# A nanobody interface with a type I restriction-modification specificity protein

The target was a Type I restriction modification DNA specificity domain-containing protein from Bacteroidales, possibly a single domain of it.

Target sequence: MSEIELPFEIPSSWSLARLNAVCQLTDGLKATGKQCLLDAKYLRGKSSGTIVEQGKLVYKGDNIVLVDGENSGEVFIVPQDGYMGSTFKQLWISSSMYEPYILAFIQFYKETLRNSKKGAAIPHLNKELFYGLIIGIPPFQEQKRIVQKIELSAQLLK

Starting nanobody, numbered sequentially along the chain: QVQLQESGGGLVQAGGSLRLSCAASGRNPFFLFMGWYRQAPGKERELVATITILDDTNYADSVRGRFTIARDNAKNTVYLQMNSLNPEDTAVYYCNAGLGFASSPDGLGYWGQGTQVTVSS

Backbone model:
């Protein structure tokens, strides 16, 4: 269905989309040359890093998503240029969106997105489900206010 | 799985007041919209009031000034304070919540089972 049918009315300034309309999981650019390997261990501050000779290049400020392992669905903001680890995909977010709004959305759906079976070996991100999620799109400034409210509420529920 | 449970309906005299509540159960979701709809016998379901996660409200013209919608995000509960009730307000009132940051894959929304409000003359 190209249009989304709602059981309720939303403000005229809001719209709906499938997540694939506003973000994509992509591979980084293949490159050669010495760069730091940006694997999950390094990005969590649990290693001093490794220099490697080639990989998938990402830049400071890029968003990357773990797609394999126990923490599938976790998003990192790249802190420095380097090669993203093999367990990541680059997360492209449309410039029309407030990036933290998309990141919060993914965080709340993280467990749903993780393709894990009872007693199964390794979880991974369910890309078909990811792209098909319905997301509400308020005006940009409202996206900012929503994120602030969610972050405050999450802090109070600790 | 999220479930919505309405409460607070009943019989009240014209000119009286009632307060409806709707609590969402399940994993602590953040719904972008919550609201109330009503359906009188032989009529189509109609919007009564909606409230966003940012507390922006919208009311049907027939209830504006008499009804007030509010939400408690910490309790995932929406309320409808109904004042100056008249017999035309008699209906089954349904709670709705949707477009949430929730565990539901489709995110489209949830409806309660409804609560009867009857206003006697």

All structures and binding outcomes described here were computed, and none was measured.

## CDR1 and the neighbouring loops

The first round, F33I + S103A, was predicted to strengthen binding and became the running best. In CDR1, Phe33 had rested on the target's Ile10, Pro11 and Trp14, a loop segment that the smaller Ile33 only grazed. In CDR3, Ala103 gave up the serine's backbone hydrogen bond to target Thr112. Both sites lost contact, so any benefit probably arose elsewhere: binder Phe30, Leu47 and Leu99 newly reached target Ile150, Glu9 and Trp14, respectively, although binder Leu108 left target Ile134.

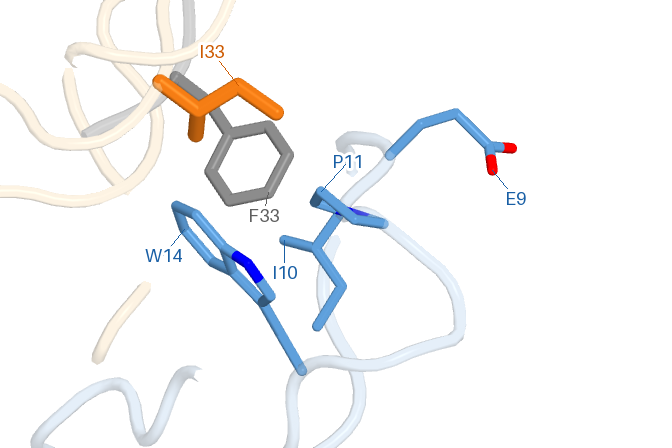
F33I beside target Glu9, Ile10, Pro11 and Trp14, with the old side chain gray, the new one orange and the target's residues blue. Only one of the repeated predictions is pictured each time, with dashes for its possible hydrogen bonds; a bond that most other predictions lack is treated as absent in the text.

With N28F + P29V, in the second round, predicted binding was stronger again, and both replacements were kept. Asn28 had only brushed the target's Phe108 and Glu111, whereas Phe28 packed against its helical residues Phe108 and Leu157. Binder Ile33 also settled onto target Ile10. Position 29 made no steady contact in either form, which suggested that covering a nonpolar patch with an aromatic ring was the useful change, though the two were not separated.

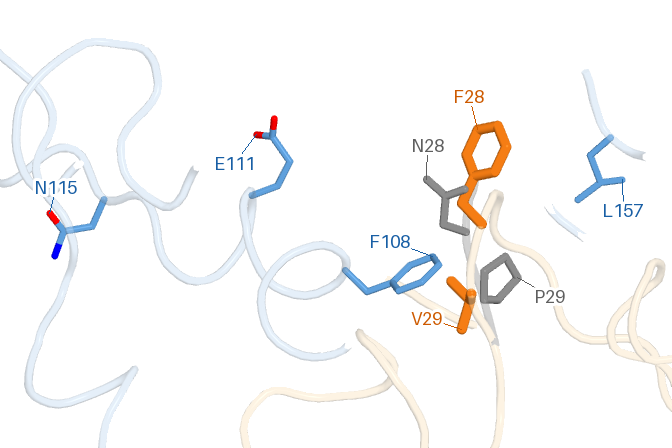
N28F + P29V near target Phe108, Glu111, Asn115 and Leu157.

The third round, I53L + G98A + P105Y, left predicted binding about the same, and the running best stood. In CDR2, Leu53 kept contact with target Ile146 and a backbone hydrogen bond to target Lys149, and added target Ile150. In CDR3, Ala98 packed on target Phe8, which binder Leu108 joined and Asn96 left. Tyr105 retained the proline's contact with target Leu129 but not Leu133. These gains and losses may have cancelled.

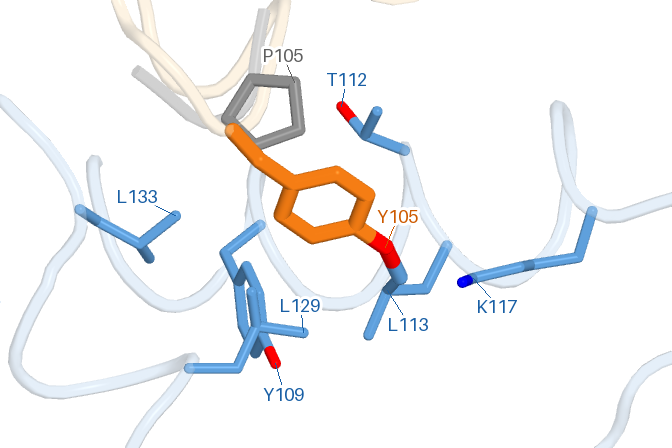
P105Y among target Tyr109, Thr112, Leu113, Lys117, Leu129 and Leu133.

L32K + I33T, the fourth round, was expected to be a far weaker binder and was discarded. Leu32 had lain against the target's Trp14 and Ile146, and Ile33 against its Ile10. The variant could not be placed reliably, so its contacts were unknown. A charge and a hydroxyl group plausibly suited this oily surface poorly, since burying either means stripping away its water.

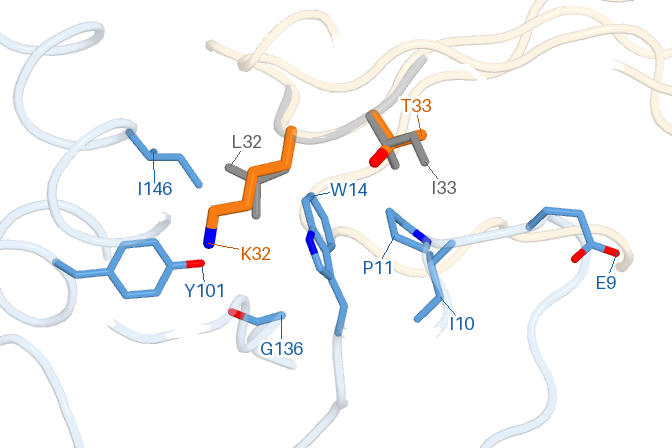
L32K + I33T laid onto the earlier design's pose, with target Glu9, Ile10, Pro11, Trp14, Tyr101, Gly136 and Ile146.

## CDR1 and CDR3 at the target's aromatic residues

The fifth round tested F28I + L99H, which was computed to be unfavorable and was dropped. Ile28 lost the target's Leu157 and scarcely met its Phe108. His99 kept target Phe8 and Leu16 and gained packing and a backbone hydrogen bond at target Ile134, but lost target Trp14. The new polar bond apparently did not repay the hydrophobic contacts surrendered at the two sites.

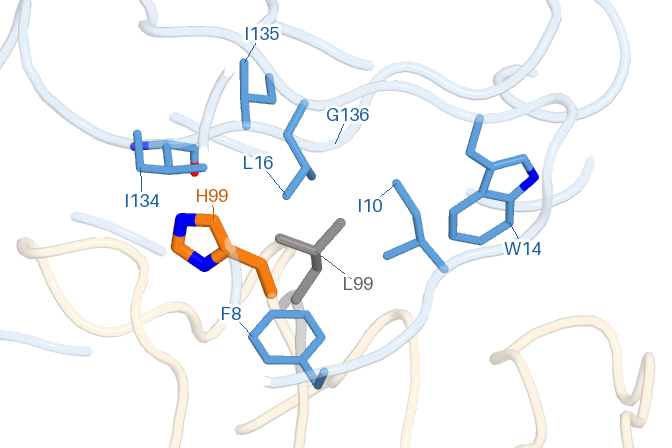
L99H with target Phe8, Ile10, Trp14, Leu16, Ile134, Ile135 and Gly136.

In the sixth round, F30Y + L99N was predicted to weaken binding greatly, leaving the running best unchanged. Phe30 had packed on the target's Phe108, Ile150 and Ser153. Tyr30 instead lay along its Ser153 and Ala154, hydrogen bonding to the latter's backbone. The short, polar Asn99 held target Phe8 but released Trp14 and Leu16. Although binder Ile33 reached target Trp14, nonpolar packing had thinned in both loops, a likely cause of the decline.

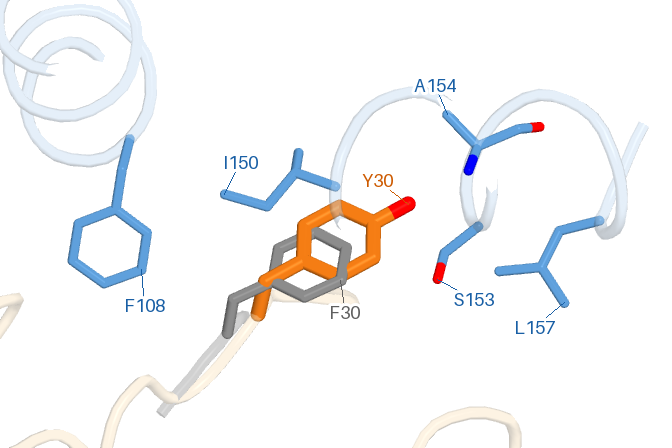
F30Y beside target Phe108, Ile150, Ser153, Ala154 and Leu157.

F30Y + F101I was expected to hurt in the seventh round and was set aside. This time Tyr30 stayed on target Phe108 and Ile150. Binder Phe101 had nestled among the target's helical Tyr101, Ala104, Phe105, Phe108 and Ile150, of which Ile101 reached only Phe108. Binder Ala102 gained target Tyr109, while Phe28 lost target Leu157. An underfilled aromatic pocket was the likeliest explanation, though the tyrosine may have contributed.

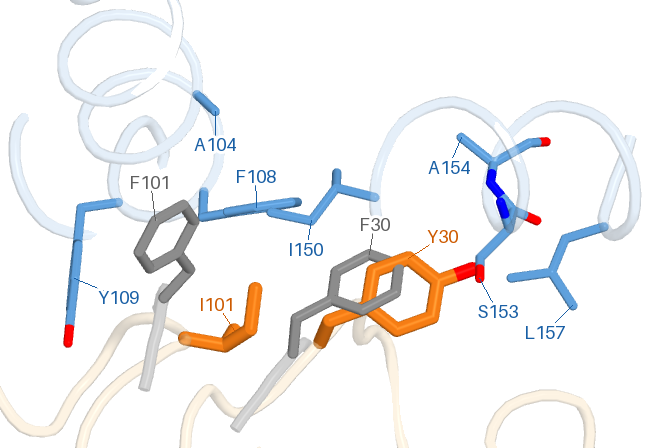
F101I + F30Y with target Ala104, Phe108, Tyr109, Ile150, Ser153, Ala154 and Leu157.

Predicted binding was essentially unchanged by the eighth round, F30M + G98A + A103S, which was not adopted. Met30 reproduced the phenylalanine's contacts with target Phe108, Ile150 and Ser153, suggesting that this site did not need a ring. Ala98 again packed on target Phe8, and Ser103 made no lasting contact where the alanine had merely skimmed target Tyr109.

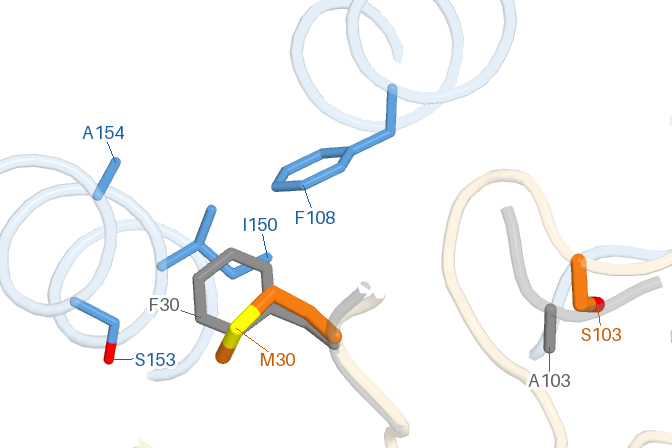
F30M + A103S with target Phe108, Ile150, Ser153 and Ala154.

The ninth round, L32N + A102I, gave much weaker predicted binding and was not retained. Asn32 stayed on target Trp14 and hydrogen bonded to target Tyr101, but abandoned target Ile146. Ile102, though larger than alanine, made poorer contact with target Phe108, and binder Phe28 slipped off target Leu157. Lost hydrophobic cover at position 32 and an awkward fit at 102 could each have been responsible.

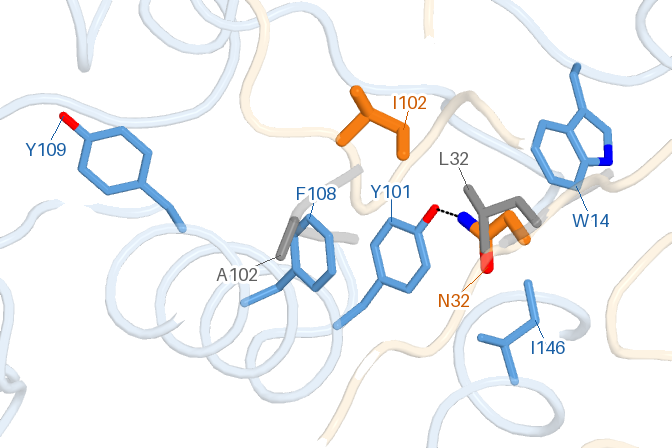
L32N + A102I near target Trp14, Tyr101, Phe108, Tyr109 and Ile146.

## The course of CDR3 across the target

N96D + G100M was computed to be highly unfavorable in the tenth round and was rejected. Asp96 largely withdrew from target Phe8. Met100 packed on target Tyr101 and Phe105, but the glycine's backbone hydrogen bond to target Tyr109 disappeared. The binder shifted, taking its Ile33 off target Ile10 and its Leu99 off target Phe8 and Trp14. A long side chain may have levered the loop away, and a charge beside target Phe8 may have added to the cost.

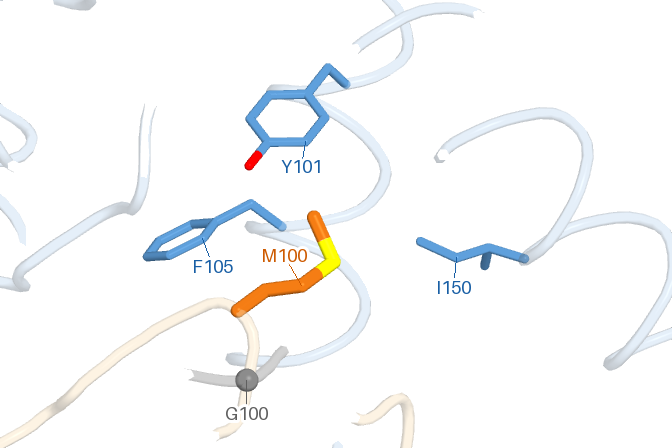
G100M with target Tyr101, Phe105 and Ile150.

The eleventh round, F28N + G98L, was expected to yield a much weaker binder, so the running best remained. Restoring Asn28 forfeited target Leu157 and most contact with target Phe108. Leu98 packed on target Phe8, but binder Leu99 lost both that residue and target Trp14. Since alanine at 98 had appeared tolerable, leucine probably crowded its neighbour out.

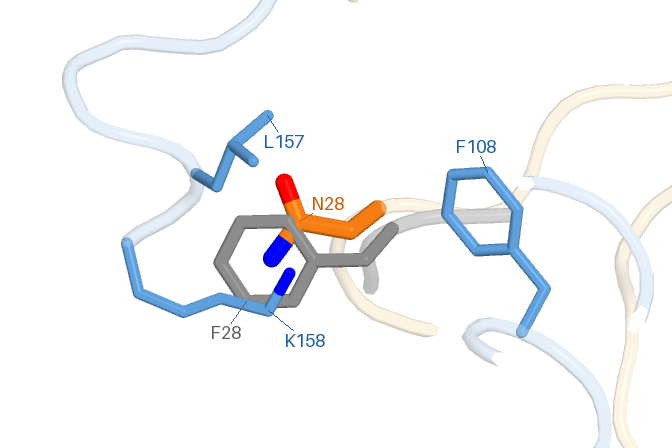
F28N beside target Phe108, Leu157 and Lys158.

F101L + A102R, in the twelfth round, was predicted to weaken binding and was not carried forward. Leu101 preserved the target's Phe105, Phe108 and Ile150 but missed its Tyr101 and Ala104. Arg102 only grazed target Phe108 and Thr112, forming no salt bridge, and binder Ile33 lost target Ile10. Like isoleucine, leucine seemed unable to fill the space occupied by the phenylalanine ring.

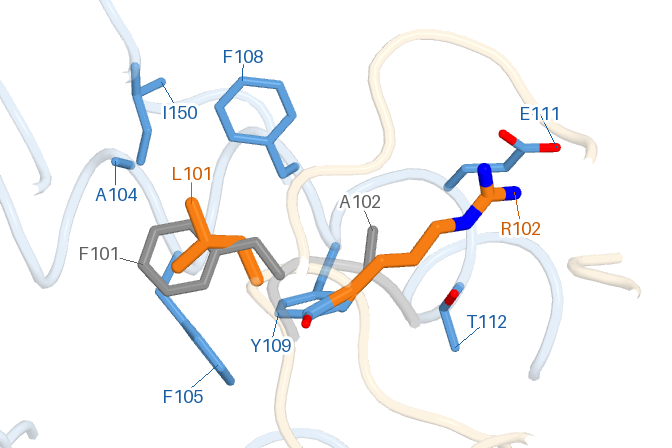
F101L + A102R among target Ala104, Phe105, Phe108, Tyr109, Glu111, Thr112 and Ile150.

## CDR1 and the charged rim at CDR2

The thirteenth round, F30V + N58R + G107Q, was expected to help and became the running best. Val30 kept the target's Phe108 and Ile150 while releasing its Ser153. In CDR2, where Asn58 had made no steady contact, Arg58 formed a salt bridge with target Glu9. Gln107 had no stable partner, but binder Leu108 beside it now packed on target Leu6 and Ile134. The charge pair and the added packing were both plausible contributors, and no variant isolated either.

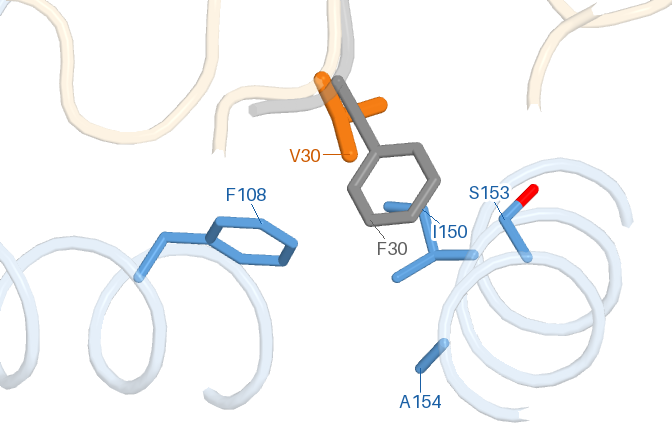
F30V with target Phe108, Ile150, Ser153 and Ala154.

For V30Y + G98L, the fourteenth round, predicted binding was far weaker, and neither replacement was kept. Tyr30 touched the same target residues as valine. Leu98 again packed on target Phe8, which binder Ile33 and Leu99 both lost. Ile33 gained target Pro11 and Trp14, while binder Thr52 left target Pro11. The recurring displacement of Leu99 supported crowding at position 98, without clearing the tyrosine.

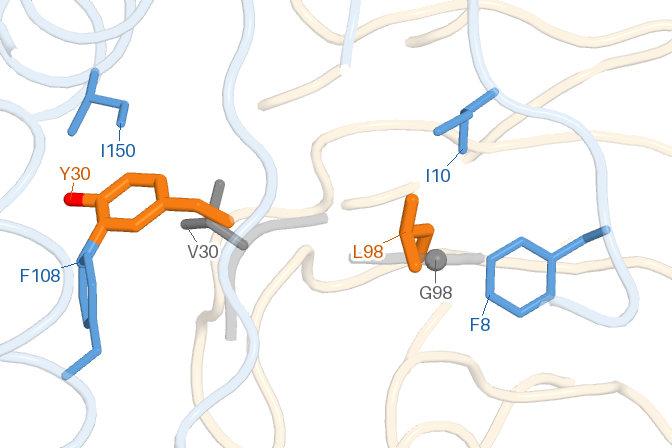
V30Y + G98L with target Phe8, Ile10, Phe108 and Ile150.

In the fifteenth round, L32Y + D55N was computed to be strongly unfavorable and was discarded. Tyr32 still met the target's Trp14 and Ile146, but the binder adopted a different pose. Neutral Asn55 lost the aspartate's salt bridge to target Lys149. Either the bulkier ring or the missing charge could have unsettled the complex.

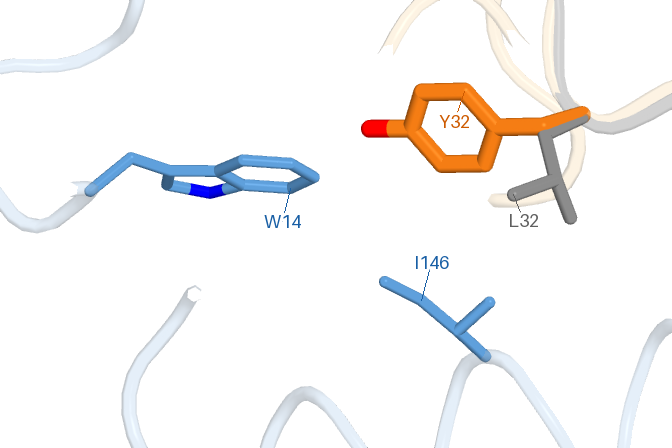
L32Y with target Trp14 and Ile146, the old binder laid onto the new pose.

## The interface as a whole

The best design came from the thirteenth round and carried N28F + P29V + F30V + F33I + N58R + S103A + G107Q. It was expected to be a far stronger binder than the starting nanobody, and its interface was modelled with confidence.

Final sequence: QVQLQESGGGLVQAGGSLRLSCAASGRFVVFLIMGWYRQAPGKERELVATITILDDTRYADSVRGRFTIARDNAKNTVYLQMNSLNPEDTAVYYCNAGLGFAASPDQLGYWGQGTQVTVSS

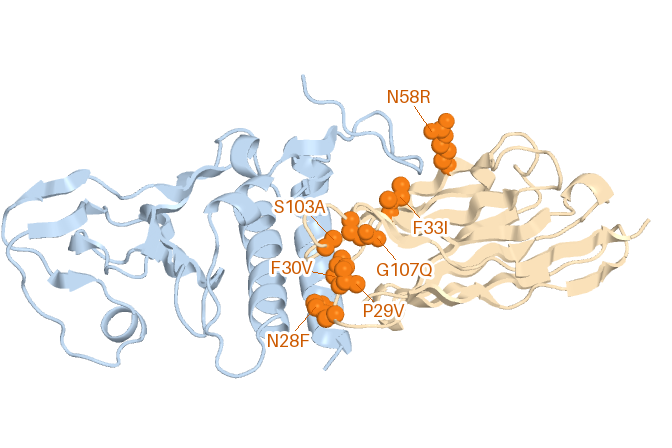
The final complex, with the target pale blue, the binder pale orange and side chains that differ from the start as orange spheres.

The predictions favored closely fitted hydrophobic contacts on two parts of the target, although every inference rested on combined replacements. On the helices, they favored phenylalanine at binder position 101, in the pocket around target Phe105 and Phe108, and at position 28, over target Phe108 and Leu157. Position 30 accepted phenylalanine, methionine or valine, whereas tyrosine appeared only in designs with weaker predicted binding. Around the target's Phe8, Ile10 and Trp14, they favored binder Leu32, Ile33 and Leu99, with Leu32 also reaching target Ile146. At the rim, they favored complementary charges: binder Asp55 opposite target Lys149, and binder Arg58 opposite target Glu9.

The changes to avoid, by the same predictions, were polar or bulkier residues at binder position 32, polar residues at 33 and 99, a negative charge at 96, and smaller side chains at 28 and 101. CDR3 fared best with glycine or alanine at 98, glycine at 100 and alanine at 102. New hydrogen bonds did not rescue variants that gave up nonpolar packing.